User: The target is a GIY-YIG domain-containing protein from Rhodospirillales.

Target sequence: MDLTLNWRGPIGAGNFPIKTDLIEELNESGIYLRVKTYKNERNVVYIGQSRKLLSRFEQHIRNLLSFKQMLRDTRGHVVAQKELQHPFLFLNNLPKLASFALAEAERVKFYFALSRDGFDEEYLFLIESVLKSRAEEIRQEDVENIQNISSGEFDHDIQIFNDYSRVNKEGQKLIINIIGKKQIVITAQQDYE

Starting minibinder: MERELEEFAKDFEEKFRKFIKEVKNGSDEEKVKAFQKFKYSFVSDSESMILAAAFFRKLAKKQ

Predicted complex (target, then binder):
């Protein structure tokens, strides 16, 4: 079985709410990369999936502005952890924390692959899990939500292909550094006793 | 936008004062709950996201 990730983007990057001519397509299912770029080309990445991509993208931005996420400086180092956990430190440092939160929200850009463009949405969790595992193997970018994944049980092989033709050169290089150039092969498992 | 931003800032200050009162006299559990409630109360939709961003730009300029 062949699944194709037709990558698109970036969107976001300081636009609140997100403005794109793909608004209706983004009310649908897909896989995405939330990318924050820091000085010296350091990237911090979140790999996700949603049945309503636009709603999920805006939720990520709202979470950054509401201090539900770690704050980072211009080099991507986590900062101000005590201030976010202690109410009086939070309040005494609010102008500085607001500056960090705003900067985080303005850094966020999304690359995405729509389910309708190459795979059935029943594969959303599988694809997300496999991309996270691939990112852990490659380790060229910092991925915040890496997990070890148990293989699914299938009675057939699965191949996941990446198509970068709709993404500019900068985006292609970034996504390849996260999930690689090559297709991902998942071999069917058989358990004989 | 400026009127809506002033209303947002006034609402933020009011919620902040309520949070301070709850923190001053609360149990440890009540303090954590109040802090979460305060943080979650300002950015729930696209309009409040725009207003929060504008408010934060003003706060950051006062540094």

All structures and binding outcomes discussed here are computed predictions, not measurements.

What does F16L, in the binder's first helix, do?

Reply: Predicted affinity is about the same, so the starting design remains the incumbent, the best design so far. Leucine rests against the target's Leu91 just as phenylalanine does. Elsewhere, binder Val23 reaches target Pro87, while binder Lys39 leaves target Phe90. A smaller hydrophobic side chain seems sufficient here.

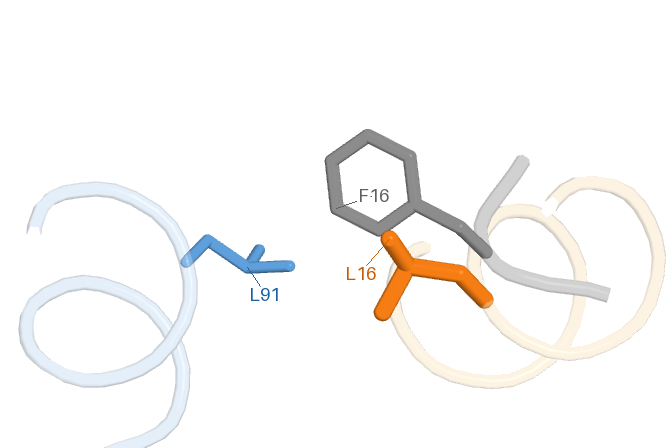
F16L beside target Leu91, with the old side chain in gray, the new one in orange and target residues in blue. Here and below, any dashes link polar atoms that lie close in one sampled model; the text follows the consensus of the predictions, so the two can differ.

User: What about L59D, in the third helix?

Reply: The predicted effect is strongly negative, and Leu59 stays. In the incumbent, this leucine lies against the target's Leu94 and Ala98. The variant cannot be placed on the target with confidence, so its contacts are unknown. A likely cause is the cost of pulling a charged carboxylate out of water and onto a nonpolar patch.

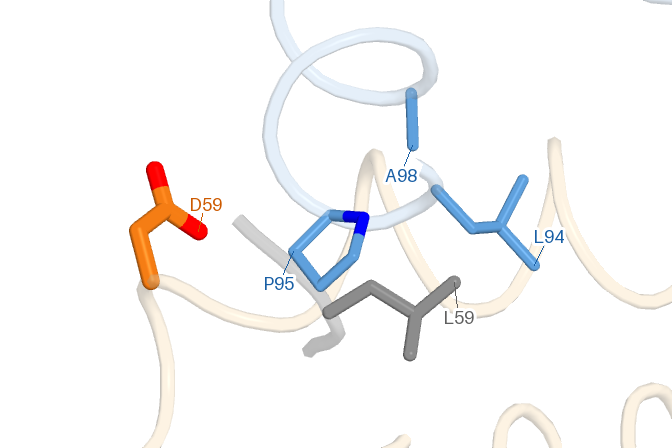
L59D laid onto the earlier design's pose, with target Leu94, Pro95 and Ala98.

User: How does F35S, in the second helix, fare?

Reply: It ranks worse and is dropped. The binder's Phe35 covers a stretch of the target made up of Leu84, Gln85, His86, Pro87 and Phe90. With serine there is no reliable binding arrangement to inspect, but such a small, polar side chain probably leaves much of that surface uncovered.

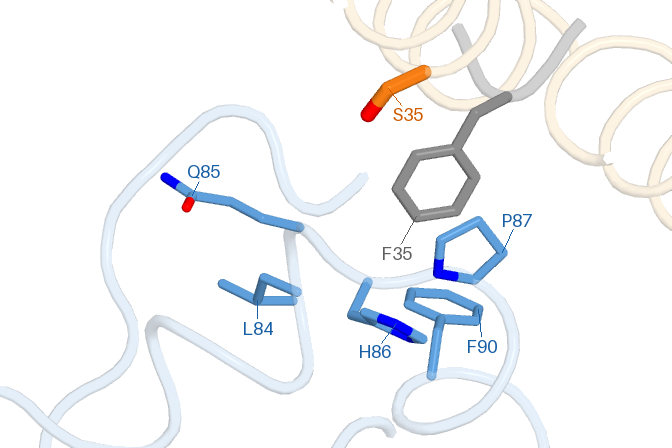
F35S with target Leu84, Gln85, His86, Pro87 and Phe90.

User: And Y40E, in the same helix?

Reply: This variant is predicted to bind more tightly and becomes the incumbent. Tyrosine simply leans on Lys68, in a loop of the target. Glutamate keeps that contact and adds a salt bridge to the lysine's positive charge, which plausibly accounts for the gain.

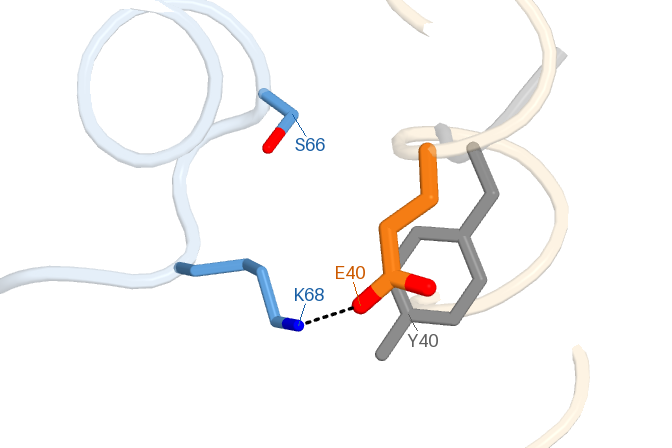
Y40E next to target Ser66 and Lys68.

User: What happens with L59Y?

Reply: Predicted affinity is lower, so the swap is not kept. Leucine meets the target's Leu94 and Ala98, whereas tyrosine meets Leu94 and Pro95. The long, flat ring with its polar tip may fit this helical surface less well than a compact, branched side chain.

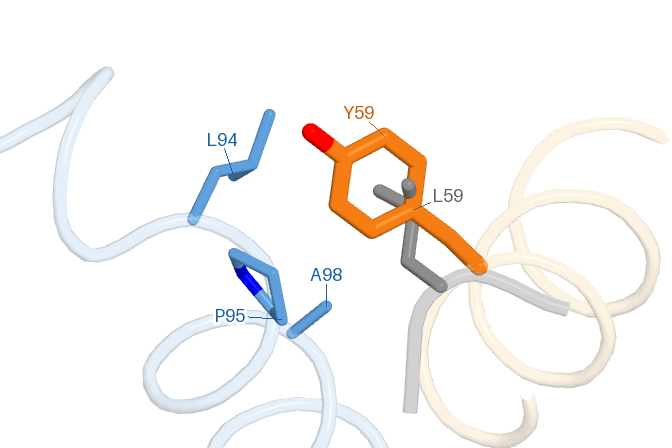
L59Y with target Leu94, Pro95 and Ala98.

User: What does S44P do, in the loop between the binder's second and third helices?

Reply: The modelled interface improves, and Pro44 joins Glu40 in the incumbent. Serine and proline both only graze the target's Arg62. The new contacts appear elsewhere: binder Gln36 with target Lys68, binder Ser46 with target Pro17, and binder Met49 with target Glu58. Proline restricts the backbone, so it may help by holding the loop in a shape that seats the flanking helices well.

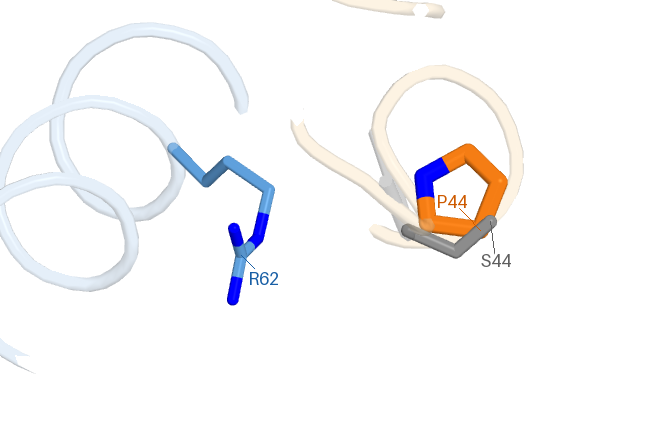
S44P near target Arg62.

User: How does E40L compare?

Reply: It ranks far worse, and Glu40 is retained. The salt bridge to the target's Lys68 disappears, and leucine hardly reaches that residue. Contacts along the binder's first helix also shift, moving off target Phe88 and toward Leu91. Since glutamate outranks both tyrosine and leucine, its negative charge is probably what counts.

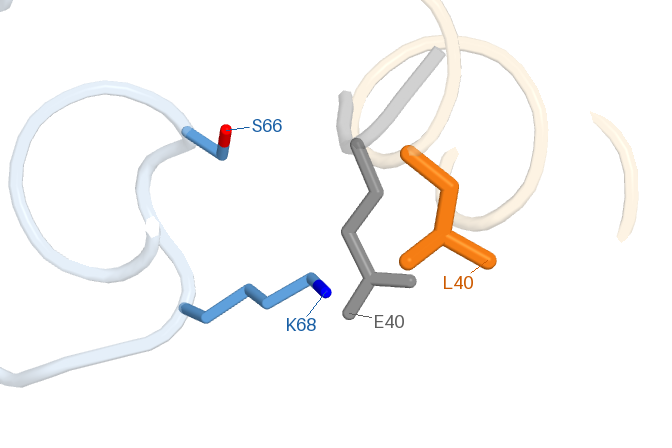
E40L alongside target Ser66 and Lys68.

User: What about F16V in the binder?

Reply: The predicted effect is roughly neutral, leaving the incumbent as it is. In the incumbent, binder Phe16 touches the target's Pro87, Phe88 and Leu91, and valine keeps only Leu91. However, the binder's Phe19 and Ile20 pick up Leu91 and its Val23 picks up Pro87, so hydrophobic neighbours may make up for the missing ring.

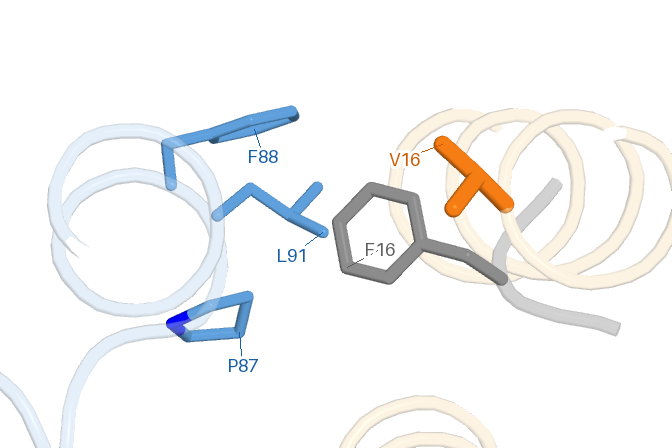
F16V with target Pro87, Phe88 and Leu91.

User: What comes of A53Y, in the third helix?

Reply: The variant is predicted to bind much more weakly and is discarded. The binder's Ala53 sits against the target's Phe16, while tyrosine lies against the target's Leu102 instead. Farther away, the binder's own Phe16 loses target Pro87 and Phe88, although binder Phe35 and Phe42 gain contacts. One reading is that the rigid ring cannot fit where the methyl group does and disturbs how the binder sits.

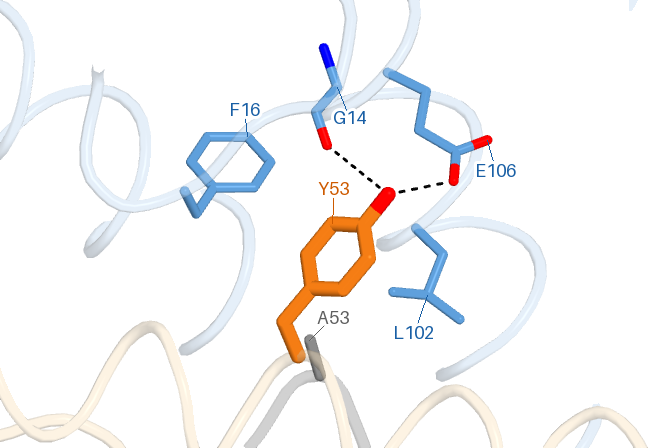
A53Y among target Gly14, Phe16, Leu102 and Glu106.

User: And K39R, in the second helix?

Reply: The modelled interface deteriorates sharply, so Lys39 stays. Lysine lies along the target's Phe67 and Phe90 and donates a hydrogen bond to the backbone of Leu84. Arginine keeps the aromatic neighbours but bonds to the backbone of Phe67 instead, and the binder's Phe16 and Ile20 lose target Phe88. The charge is unchanged, which suggests that the broad guanidinium group is awkward to accommodate, though the contacts do not fully explain so large a drop.

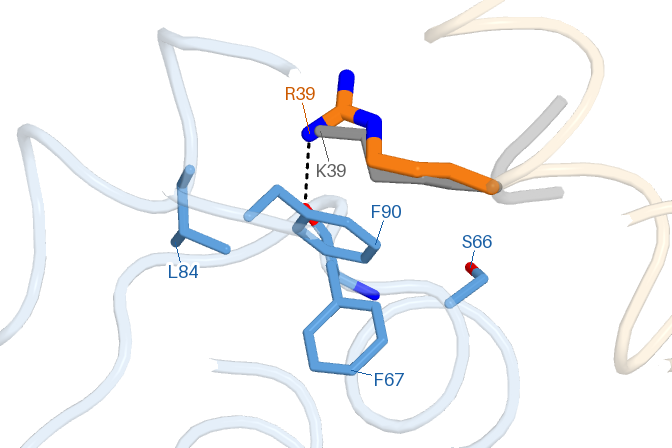
K39R with target Ser66, Phe67, Leu84 and Phe90.

User: What is the result of F35L?

Reply: Predicted affinity is higher, and Leu35 is carried forward with Glu40 and Pro44. Leucine holds on to the target's Gln85, Pro87 and Phe90 and gives up His86. In the binder's first helix, Phe19 gains target Phe90 and Leu91, while Phe16 trades target Pro87 and Phe88 for Leu94. Taken with the serine variant, this suggests that position 35 needs a hydrophobic side chain, and that one smaller than phenylalanine lets its neighbours settle more favorably.

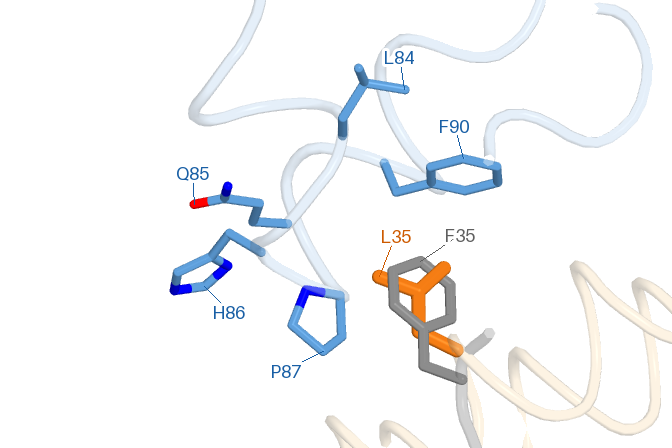
F35L against target Leu84, Gln85, His86, Pro87 and Phe90.

User: How does L59Y do on this incumbent?

Reply: It ranks worse here too, and leucine is kept. This time both side chains touch the target's Leu94 and Pro95. Binder Met49 loses target Leu65, while binder Phe38 and Val43 gain target Leu94 and Ser66, respectively. These contacts offer no clear explanation, but the same outcome in two backgrounds points to a preference for leucine's shape.

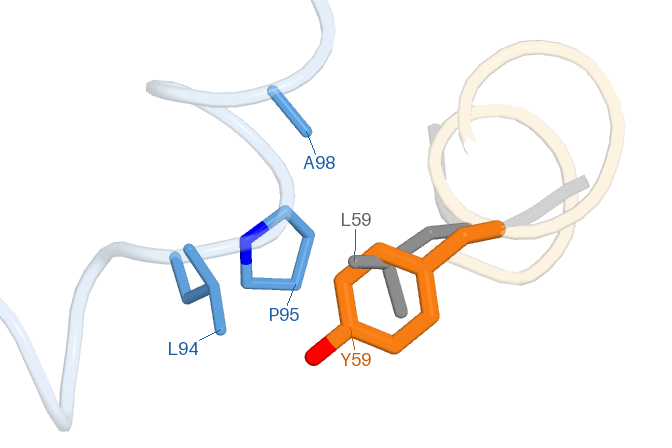
L59Y beside target Leu94, Pro95 and Ala98.

User: What about the neighbouring swap, A60Y?

Reply: The predicted effect is negative, so Ala60 remains. Alanine and tyrosine each rest on the target's Ser99, and the contacts alone do not account for the difference. The ring finds no new partner, so it may only add bulk where a methyl group is enough.

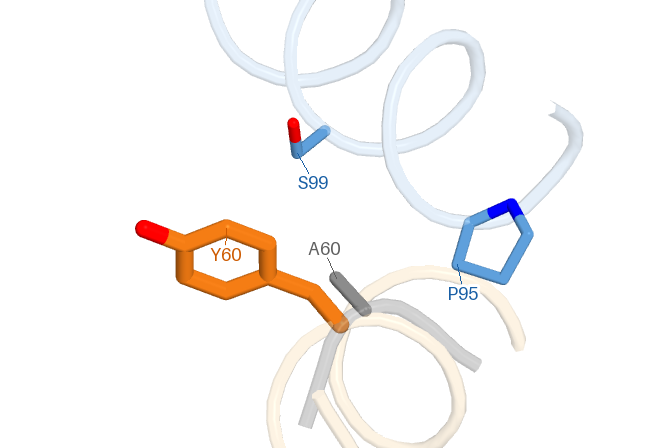
A60Y near target Pro95 and Ser99.

User: What does A53M do?

Reply: Predicted affinity is essentially unchanged, and the incumbent keeps Ala53. Methionine leaves the target's Phe16 and extends to its Ala13, Leu65, Leu102 and Glu106. Meanwhile, binder Met49 loses target Arg62 and Leu65, so gains and losses may cancel. The contrast with tyrosine suggests that a larger residue is tolerated here if it can bend.

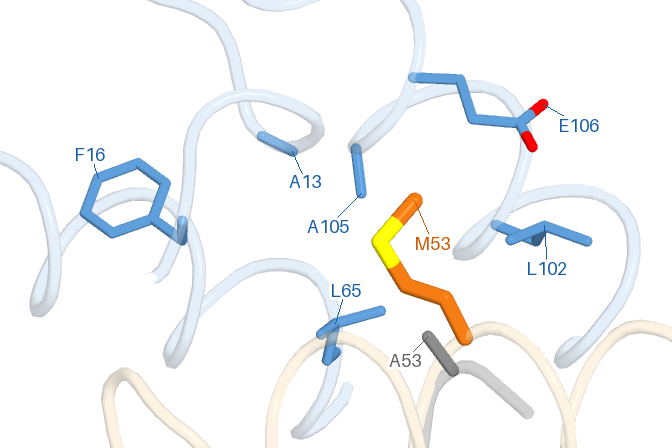
A53M among target Ala13, Phe16, Leu65, Leu102, Ala105 and Glu106.

User: And Q63D, at the binder's C-terminus?

Reply: This variant is predicted to bind more weakly and is set aside. Glutamine touches the target's Pro95 and Lys96 and forms a hydrogen bond to the Pro95 backbone. Aspartate still touches Pro95 but loses both the bond and Lys96. It is shorter and has no side-chain donor for a backbone carbonyl, which probably explains the loss. Despite the nearby lysine, no salt bridge appears.

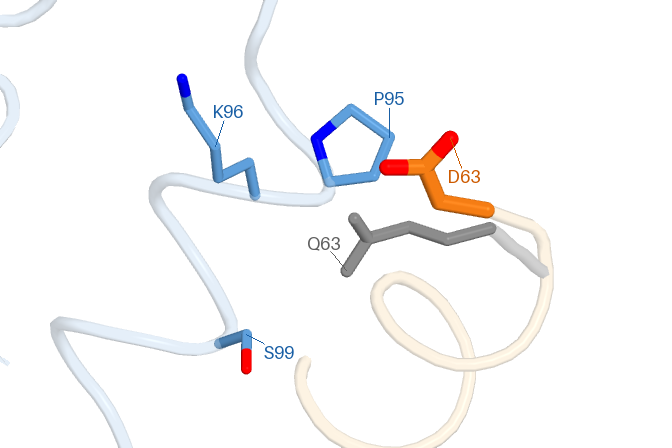
Q63D with target Pro95, Lys96 and Ser99.

User: How does K39L turn out?

Reply: It ranks about level with the incumbent, which keeps Lys39. The lysine's hydrogen bonds to the backbone of target Phe67 and Leu84 are gone, but leucine still lies against Phe67 and Phe90 and also reaches Ser66. Binder Asp28 and Val32 gain contacts while the first helix loses some. Nonpolar packing apparently can stand in for those bonds, so the trouble with arginine more likely lies in its bulky charged tip than in losing the bond to Leu84.

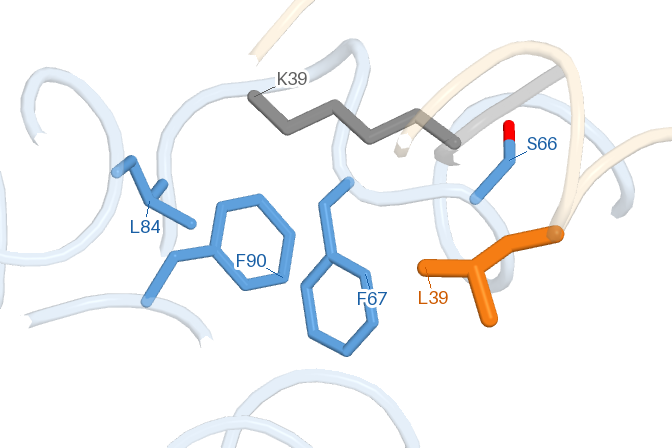
K39L beside target Ser66, Phe67, Leu84 and Phe90.

User: Which design is best overall?

Reply: The incumbent carrying F35L, Y40E and S44P. It ranks far better than the starting design, and its interface is predicted with confidence.

Final sequence: MERELEEFAKDFEEKFRKFIKEVKNGSDEEKVKALQKFKESFVPDSESMILAAAFFRKLAKKQ

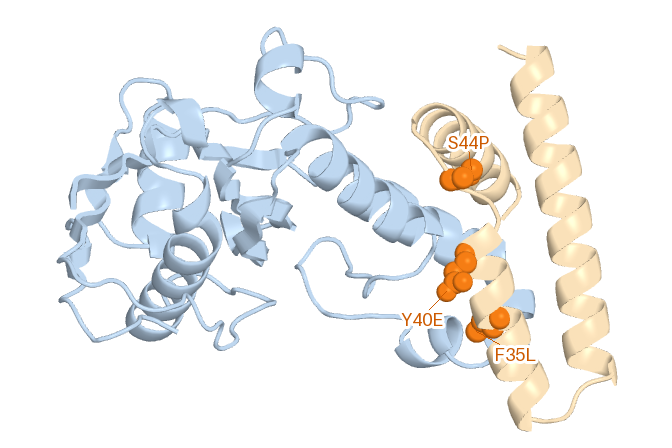
The whole final complex, with the target in pale blue, the binder in pale orange and the side chains that differ from the start as orange spheres.

User: What does this target want from a binder?

Reply: The predictions favor a largely hydrophobic face with well-matched side-chain sizes. Leucine is the best residue tried at binder position 35, against target Pro87 and Phe90, and at position 59, against target Leu94 and Pro95. Alanine suits positions 53 and 60, with flexible methionine tolerated at 53. Binder position 16 accepts phenylalanine, leucine or valine, and position 39 accepts lysine or leucine against target Phe67 and Phe90. The binder's Phe19, Met49 and Phe56 also pack broadly in the model, and its Arg57 pairs with target Glu106, though no swap tests them.

Around that face, the predictions favor proline in the loop at 44, a hydrogen-bond donor such as glutamine at 63, and glutamate at 40. That glutamate pairs with target Lys68 when introduced, although the salt bridge is absent from the final model. They disfavor serine at 35, aspartate at 59 or 63, arginine at 39, removing the negative charge at 40, and a bulky tyrosine at 53, 59 or 60.